Side-chain substitutions in a minibinder against glucose-specific EIIA

The target was the PTS system glucose-specific EIIA component from Salmonella typhi.

Target sequence: GLFDKLKSLVSDDKKDTGTIEIVAPLSGEIVNIEDVPDVVFAEKIVGDGIAIKPTGNKMVAPVDGTIGKIFETNHAFSIESDSGIELFVHFGIDTVELKGEGFKRIAEEGQRVKVGDPVIEFDLPLLEEKAKSTLTPVVISNMDEIKELIKLSGSVTVGETPVIRIKK

Starting sequence of the 63-residue minibinder: MELTEEQKEVARGAFALIMKAKKEEKNPKYSLRLELLVEAGIQNPLKFSNVEEAREEIERIKQ

All structures and binding changes here were predicted by a computational model, not measured.

The first mutant, K26E, was predicted to be neutral for binding relative to the starting design, which served as the reference. Binder position 26 lay in a loop, and neither lysine nor glutamate made lasting contact with the target, which probably explains why reversing the charge mattered so little.

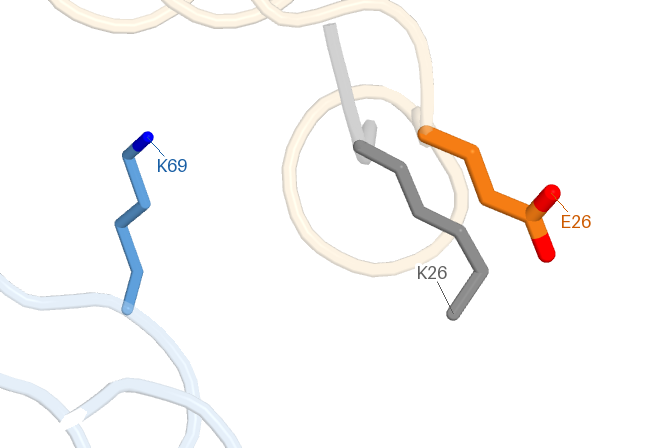
K26E with target K69, showing the old side chain in gray, the new one in orange and the target in blue. Dashes in these pictures mark polar contacts in a single prediction; the text follows the consensus of the predictions, so the two can differ.

Set against the reference, S31T was computed to be equivalent. The serine, in the binder's second helix, only grazed target K69, and threonine found no regular partner. Binder M19 and K22 picked up contacts with target E86, without evident benefit.

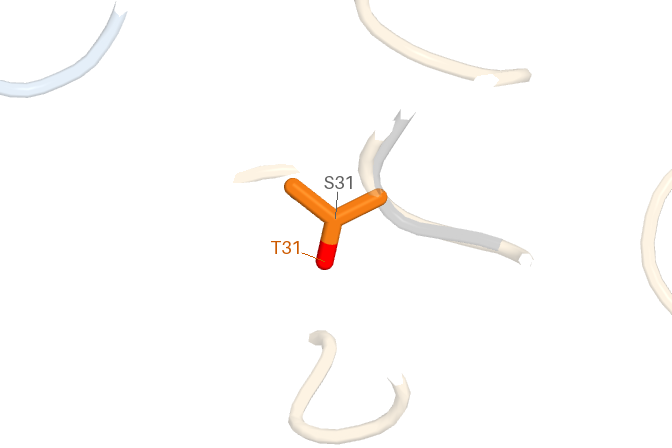
S31T, with the old binder overlaid on the new pose and no target residue near enough to draw.

The E35Q change seemed to do nothing to predicted binding. In the second helix, E35 had rested against target F71 and hydrogen-bonded to the backbone of target E72. Glutamine kept the F71 contact and reached target K69, but gave up the hydrogen bond. The binder also shifted, and its R12 left target I45, so gains and losses may have cancelled.

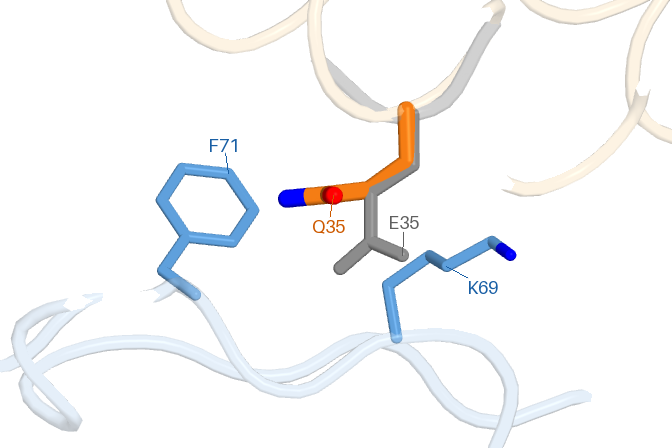
E35Q with target K69 and F71, the old binder overlaid on the new pose.

After F15I, the binder was expected to lose affinity relative to the reference. F15, in the first helix, had lain against target V46, whereas the mutant could not be placed reliably on the target. Isoleucine is also hydrophobic, so the reach or flat shape of the ring was probably what this site needed.

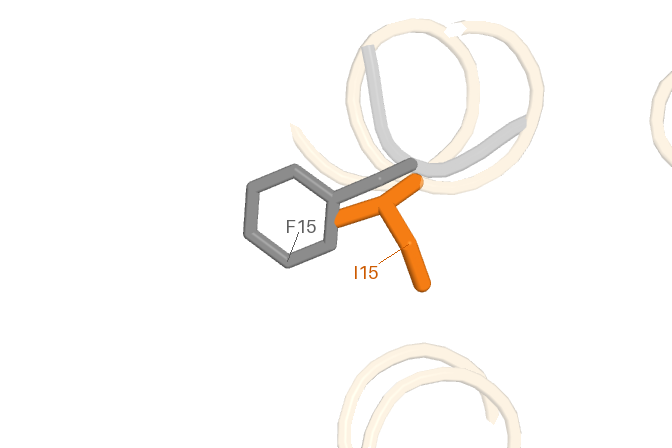
F15I, with the old binder overlaid on the new pose and no target residue within drawing range.

P28Y/E35W/I42N was predicted to be unfavorable for binding. All three positions lay in the second helix, where P28 had no stable target contact, E35 met target F71 and E72, and I42 covered target V40 and F41. No dependable pose emerged. A polar asparagine would suit that hydrophobic patch poorly, and tryptophan might crowd its neighbors, but no single substitution could be blamed.

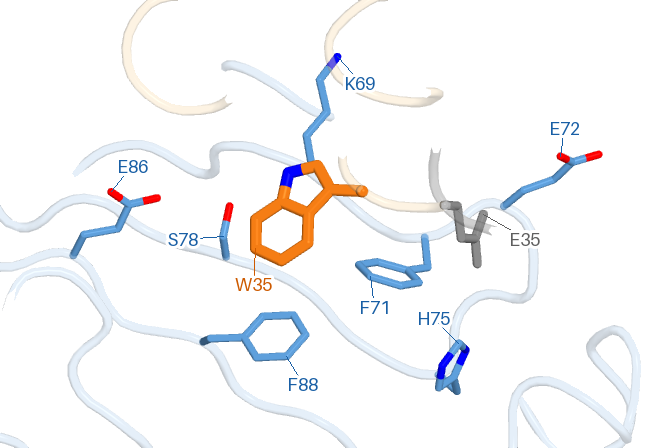
E35W with target residues including K69, F71, E72, H75 and F88.

E35M came out level with the reference in the calculation. Methionine lay against target K69 and F71, as glutamine had, and lacked the hydrogen bond to the target E72 backbone. Binder K22 gained polar contacts with target S78 and E86. In this background, position 35 apparently did not need a charge.

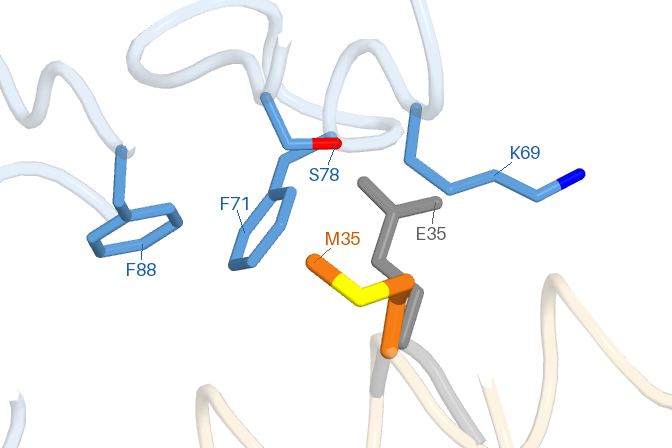
E35M with target K69, F71, S78 and F88, the old binder overlaid on the new pose.

The E39Y change appeared to leave modelled binding where it was. E39, in the second helix, had touched target V96. The mutant's placement was uncertain, so contacts could not explain why the large ring was tolerated.

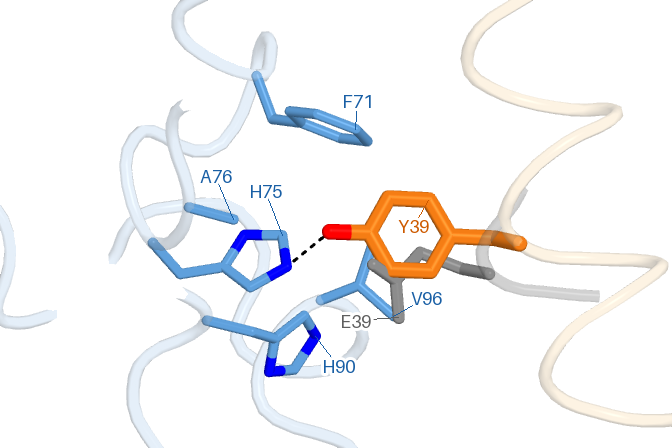
E39Y with target F71, H75, A76, H90 and V96.

With P28Y/E39M/G41Y, predicted affinity fell below that of the reference. Besides altering the noncontacting P28, this mutant removed the charge beside target V96 and put a ring in place of a second-helix glycine that had skimmed target V40. Crowding was plausible, but without a trustworthy pose the cause stayed open. The starting design remained the reference.

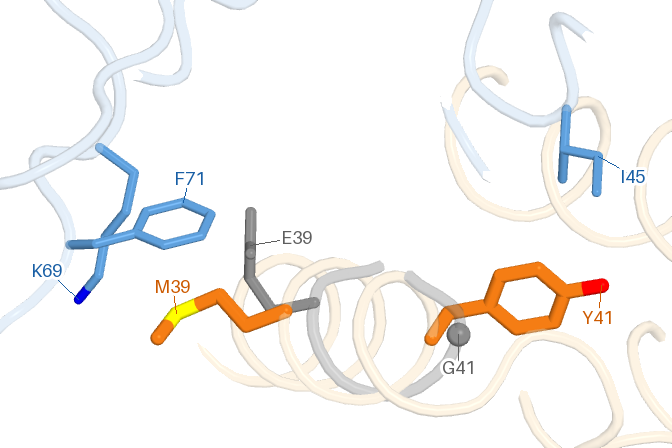
E39M and G41Y with target I45, K69 and F71, the old binder overlaid on the new pose.

M19F was predicted to be strongly favorable for binding. The methionine, in the first helix, had made no persistent contact with the target. Phenylalanine settled against target V46, F88 and S141, while binder F15, one turn away, gained target V40. A rigid ring probably filled this largely hydrophobic surface better than a flexible chain did. This mutant became the reference.

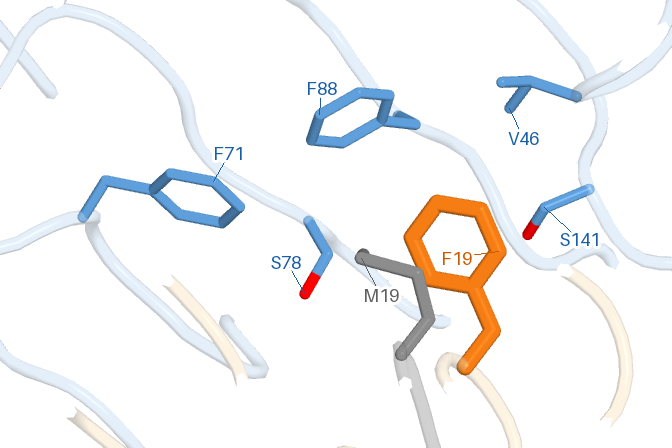
M19F with target V46, F71, S78, F88 and S141.

Against the new reference, E39D was computed to be far worse. Binder E39 now hydrogen-bonded to target H75 and H90 as well as touching F71 and V96. Aspartate kept the packing but lost the bonds to the histidines, and binder F19 parted from target F88. The charge was unchanged, so a side chain shorter by one methylene probably could not reach. The neutral result for E39Y had come against a reference that lacked these bonds.

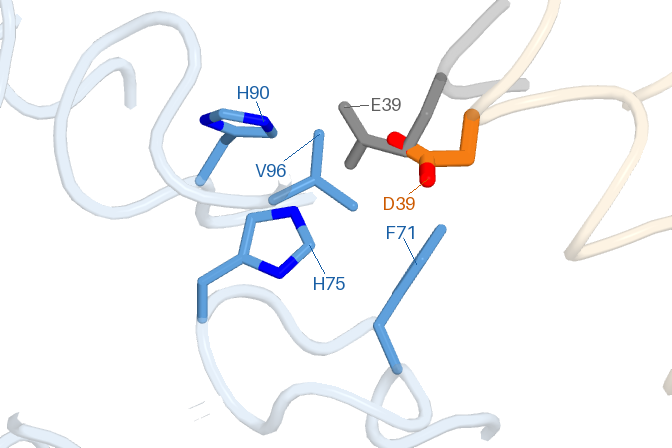
E39D with target F71, H75, H90 and V96.

The I42M change seemed to hurt predicted binding badly. Methionine retained the isoleucine's contact with target F41 and added target F88, but the binder moved. Its A11, F15 and F19 lost target I45, V40 and F88, respectively. The longer side chain may have made its own contact at the expense of packing along the first helix.

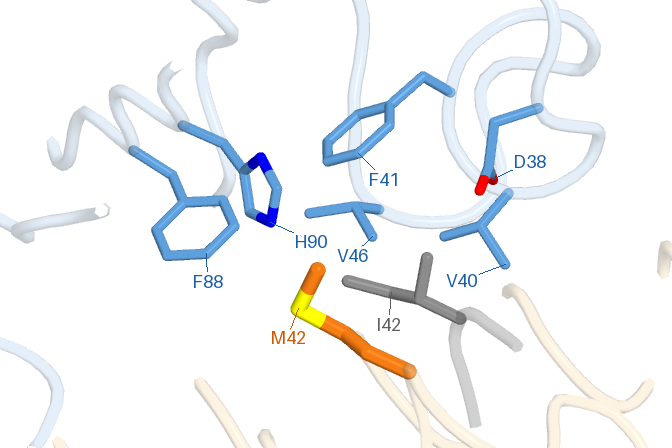
I42M with target D38, V40, F41, V46, F88 and H90.

After Q43K, the binder was expected to show a large gain in affinity over the reference. The glutamine, in the second helix, had hydrogen-bonded to target E97. Lysine formed salt bridges with target D94 and E97, and binder P45 gained contact with target V39. A positive charge beside these acidic side chains was the likely reason. Q43K was carried forward with M19F.

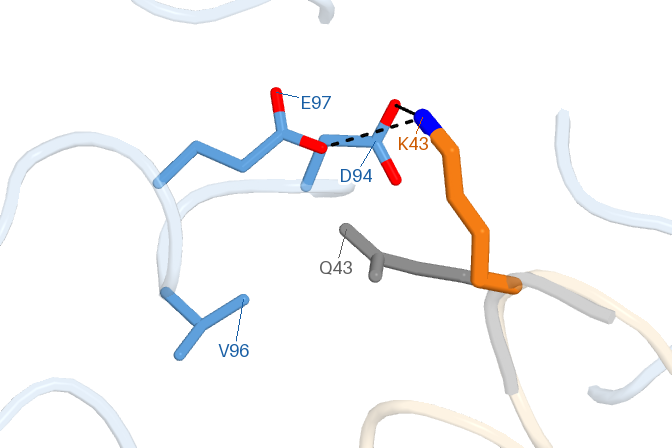
Q43K with target D94, V96 and E97.

R12I/S31A/K43H was predicted to be strongly unfavorable for binding. In the first helix, I12 kept the arginine's contact with target I45, and in the second, A31 sat more closely against target K69. H43, however, only brushed target E97, and the salt bridges to D94 and E97 were gone. Histidine is shorter than lysine and mostly uncharged at neutral pH, which made it a likely cause, though it was not tested alone. Binder K23 also lost its salt bridge to target E80.

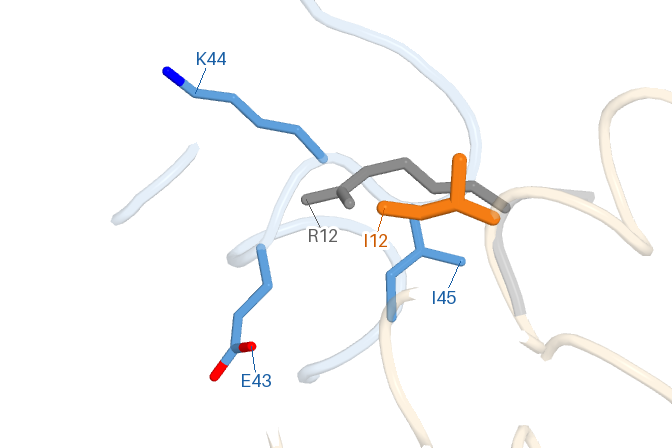
R12I with target E43, K44 and I45.

E35Q, now made in the M19F/Q43K reference, was computed to be worse. Glutamine preserved the contacts with target F71 and E72, including the backbone hydrogen bond, and added a bond to target T73. Elsewhere, binder L3 lost target V39, binder F15 lost target V40 and I45, and binder K22 paired with target E72 but approached the like charge of K69. These wider changes may explain why a previously neutral substitution was costly here.

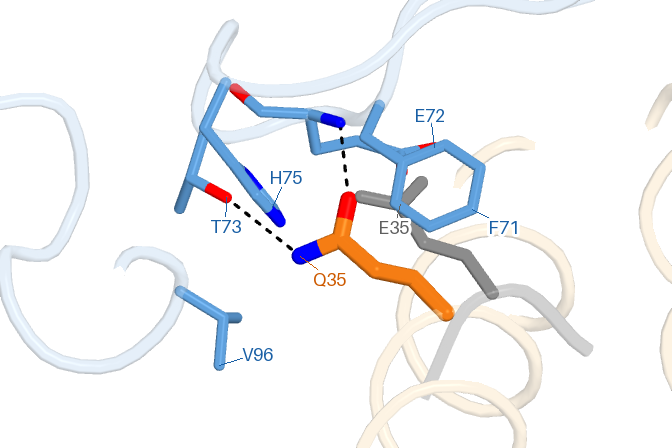
E35Q with target F71, E72, T73, H75 and V96.

The M1Y/S31E/E35S change appeared to hurt modelled binding severely. The binder's terminal M1 and its S31 had made only glancing contact with target V39 and K69, respectively, while E35 had leaned on target F71 and E72. Serine may have been too short to replace that packing, but the mutant had no reliable pose and the three effects could not be separated.

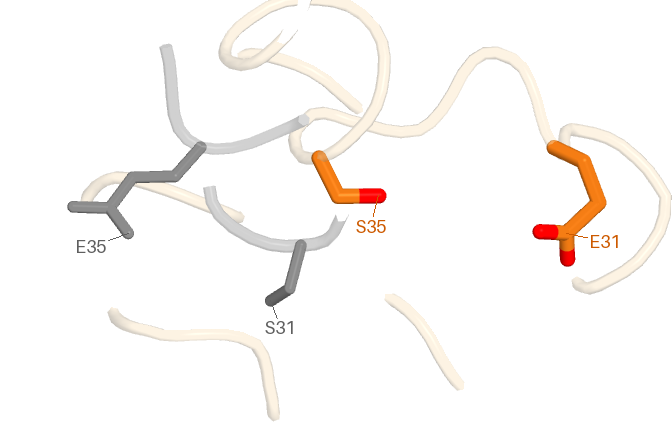
E35S and S31E, with the old binder overlaid on the new pose and no target residue close enough to show.

With K22L/P28R/E35Q, predicted affinity rose above that of the reference. In the first helix, L22 lay against target K69 and F71 as lysine had. R28 lightly touched target E72, where proline had had no partner. Q35 kept target F71 and the hydrogen bond to the E72 backbone, though it no longer packed against E72. Leucine may have helped by removing a positive charge beside target K69, and arginine by bringing one near E72. Since E35Q alone had been unfavorable in this reference, the gain presumably required one or both of its companions. All three were kept.

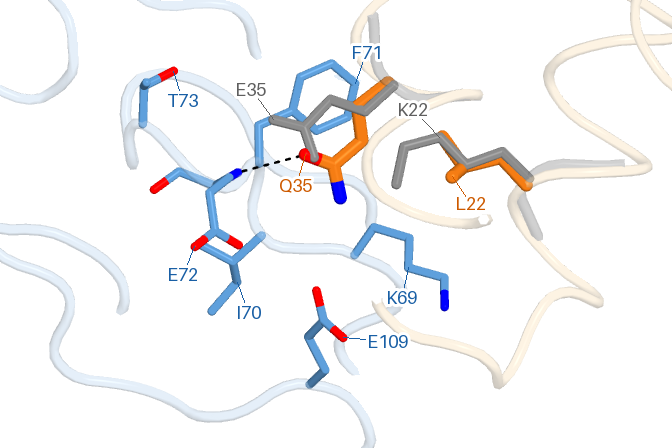
E35Q and K22L with target K69, I70, F71, E72, T73 and E109.

The best design of the series was therefore M19F/K22L/P28R/E35Q/Q43K. It was predicted to bind far better than the start, and its interface was modelled with confidence.

Final sequence: MELTEEQKEVARGAFALIFKALKEEKNRKYSLRLQLLVEAGIKNPLKFSNVEEAREEIERIKQ

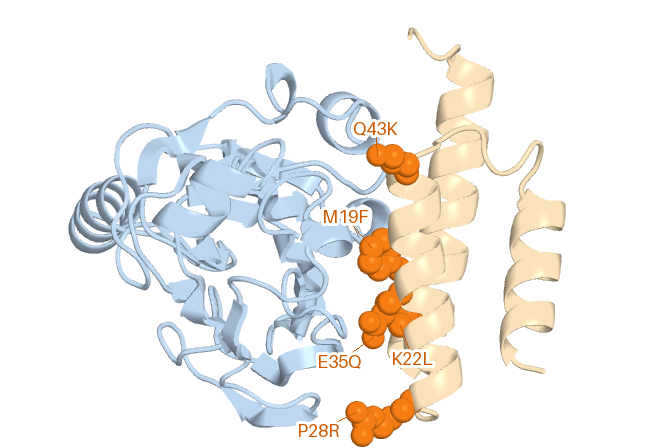
The final complex, with the target in pale blue, the binder in pale orange and the side chains that differ from the start as orange spheres.

Taken together, the predictions favored a hydrophobic binding face with well-matched polar groups around it. On the binder's first helix, they favored aromatic rings at 15 and 19, covering target V40, I45, V46 and F88. On the second, they favored isoleucine at 42 against target V40 and F41, a glutamate at 39 long enough to reach target H75 and H90, and lysine at 43 beside target D94 and E97. Binder L22, Q35 and V38 gathered around target F71, although L22, R28 and Q35 were supported only as a set. Binder K8 formed a salt bridge with target E43, and binder K23 with target E80 and E86, but neither lysine was varied.

The predictions argued against trading the ring at binder position 15 for isoleucine, shortening the acid at 39, placing methionine at 42 and, less certainly, removing the positive charge at 43. They also suggested that an added local contact was a poor bargain when the first helix lost hydrophobic packing, and that a substitution had to be judged again whenever its background changed.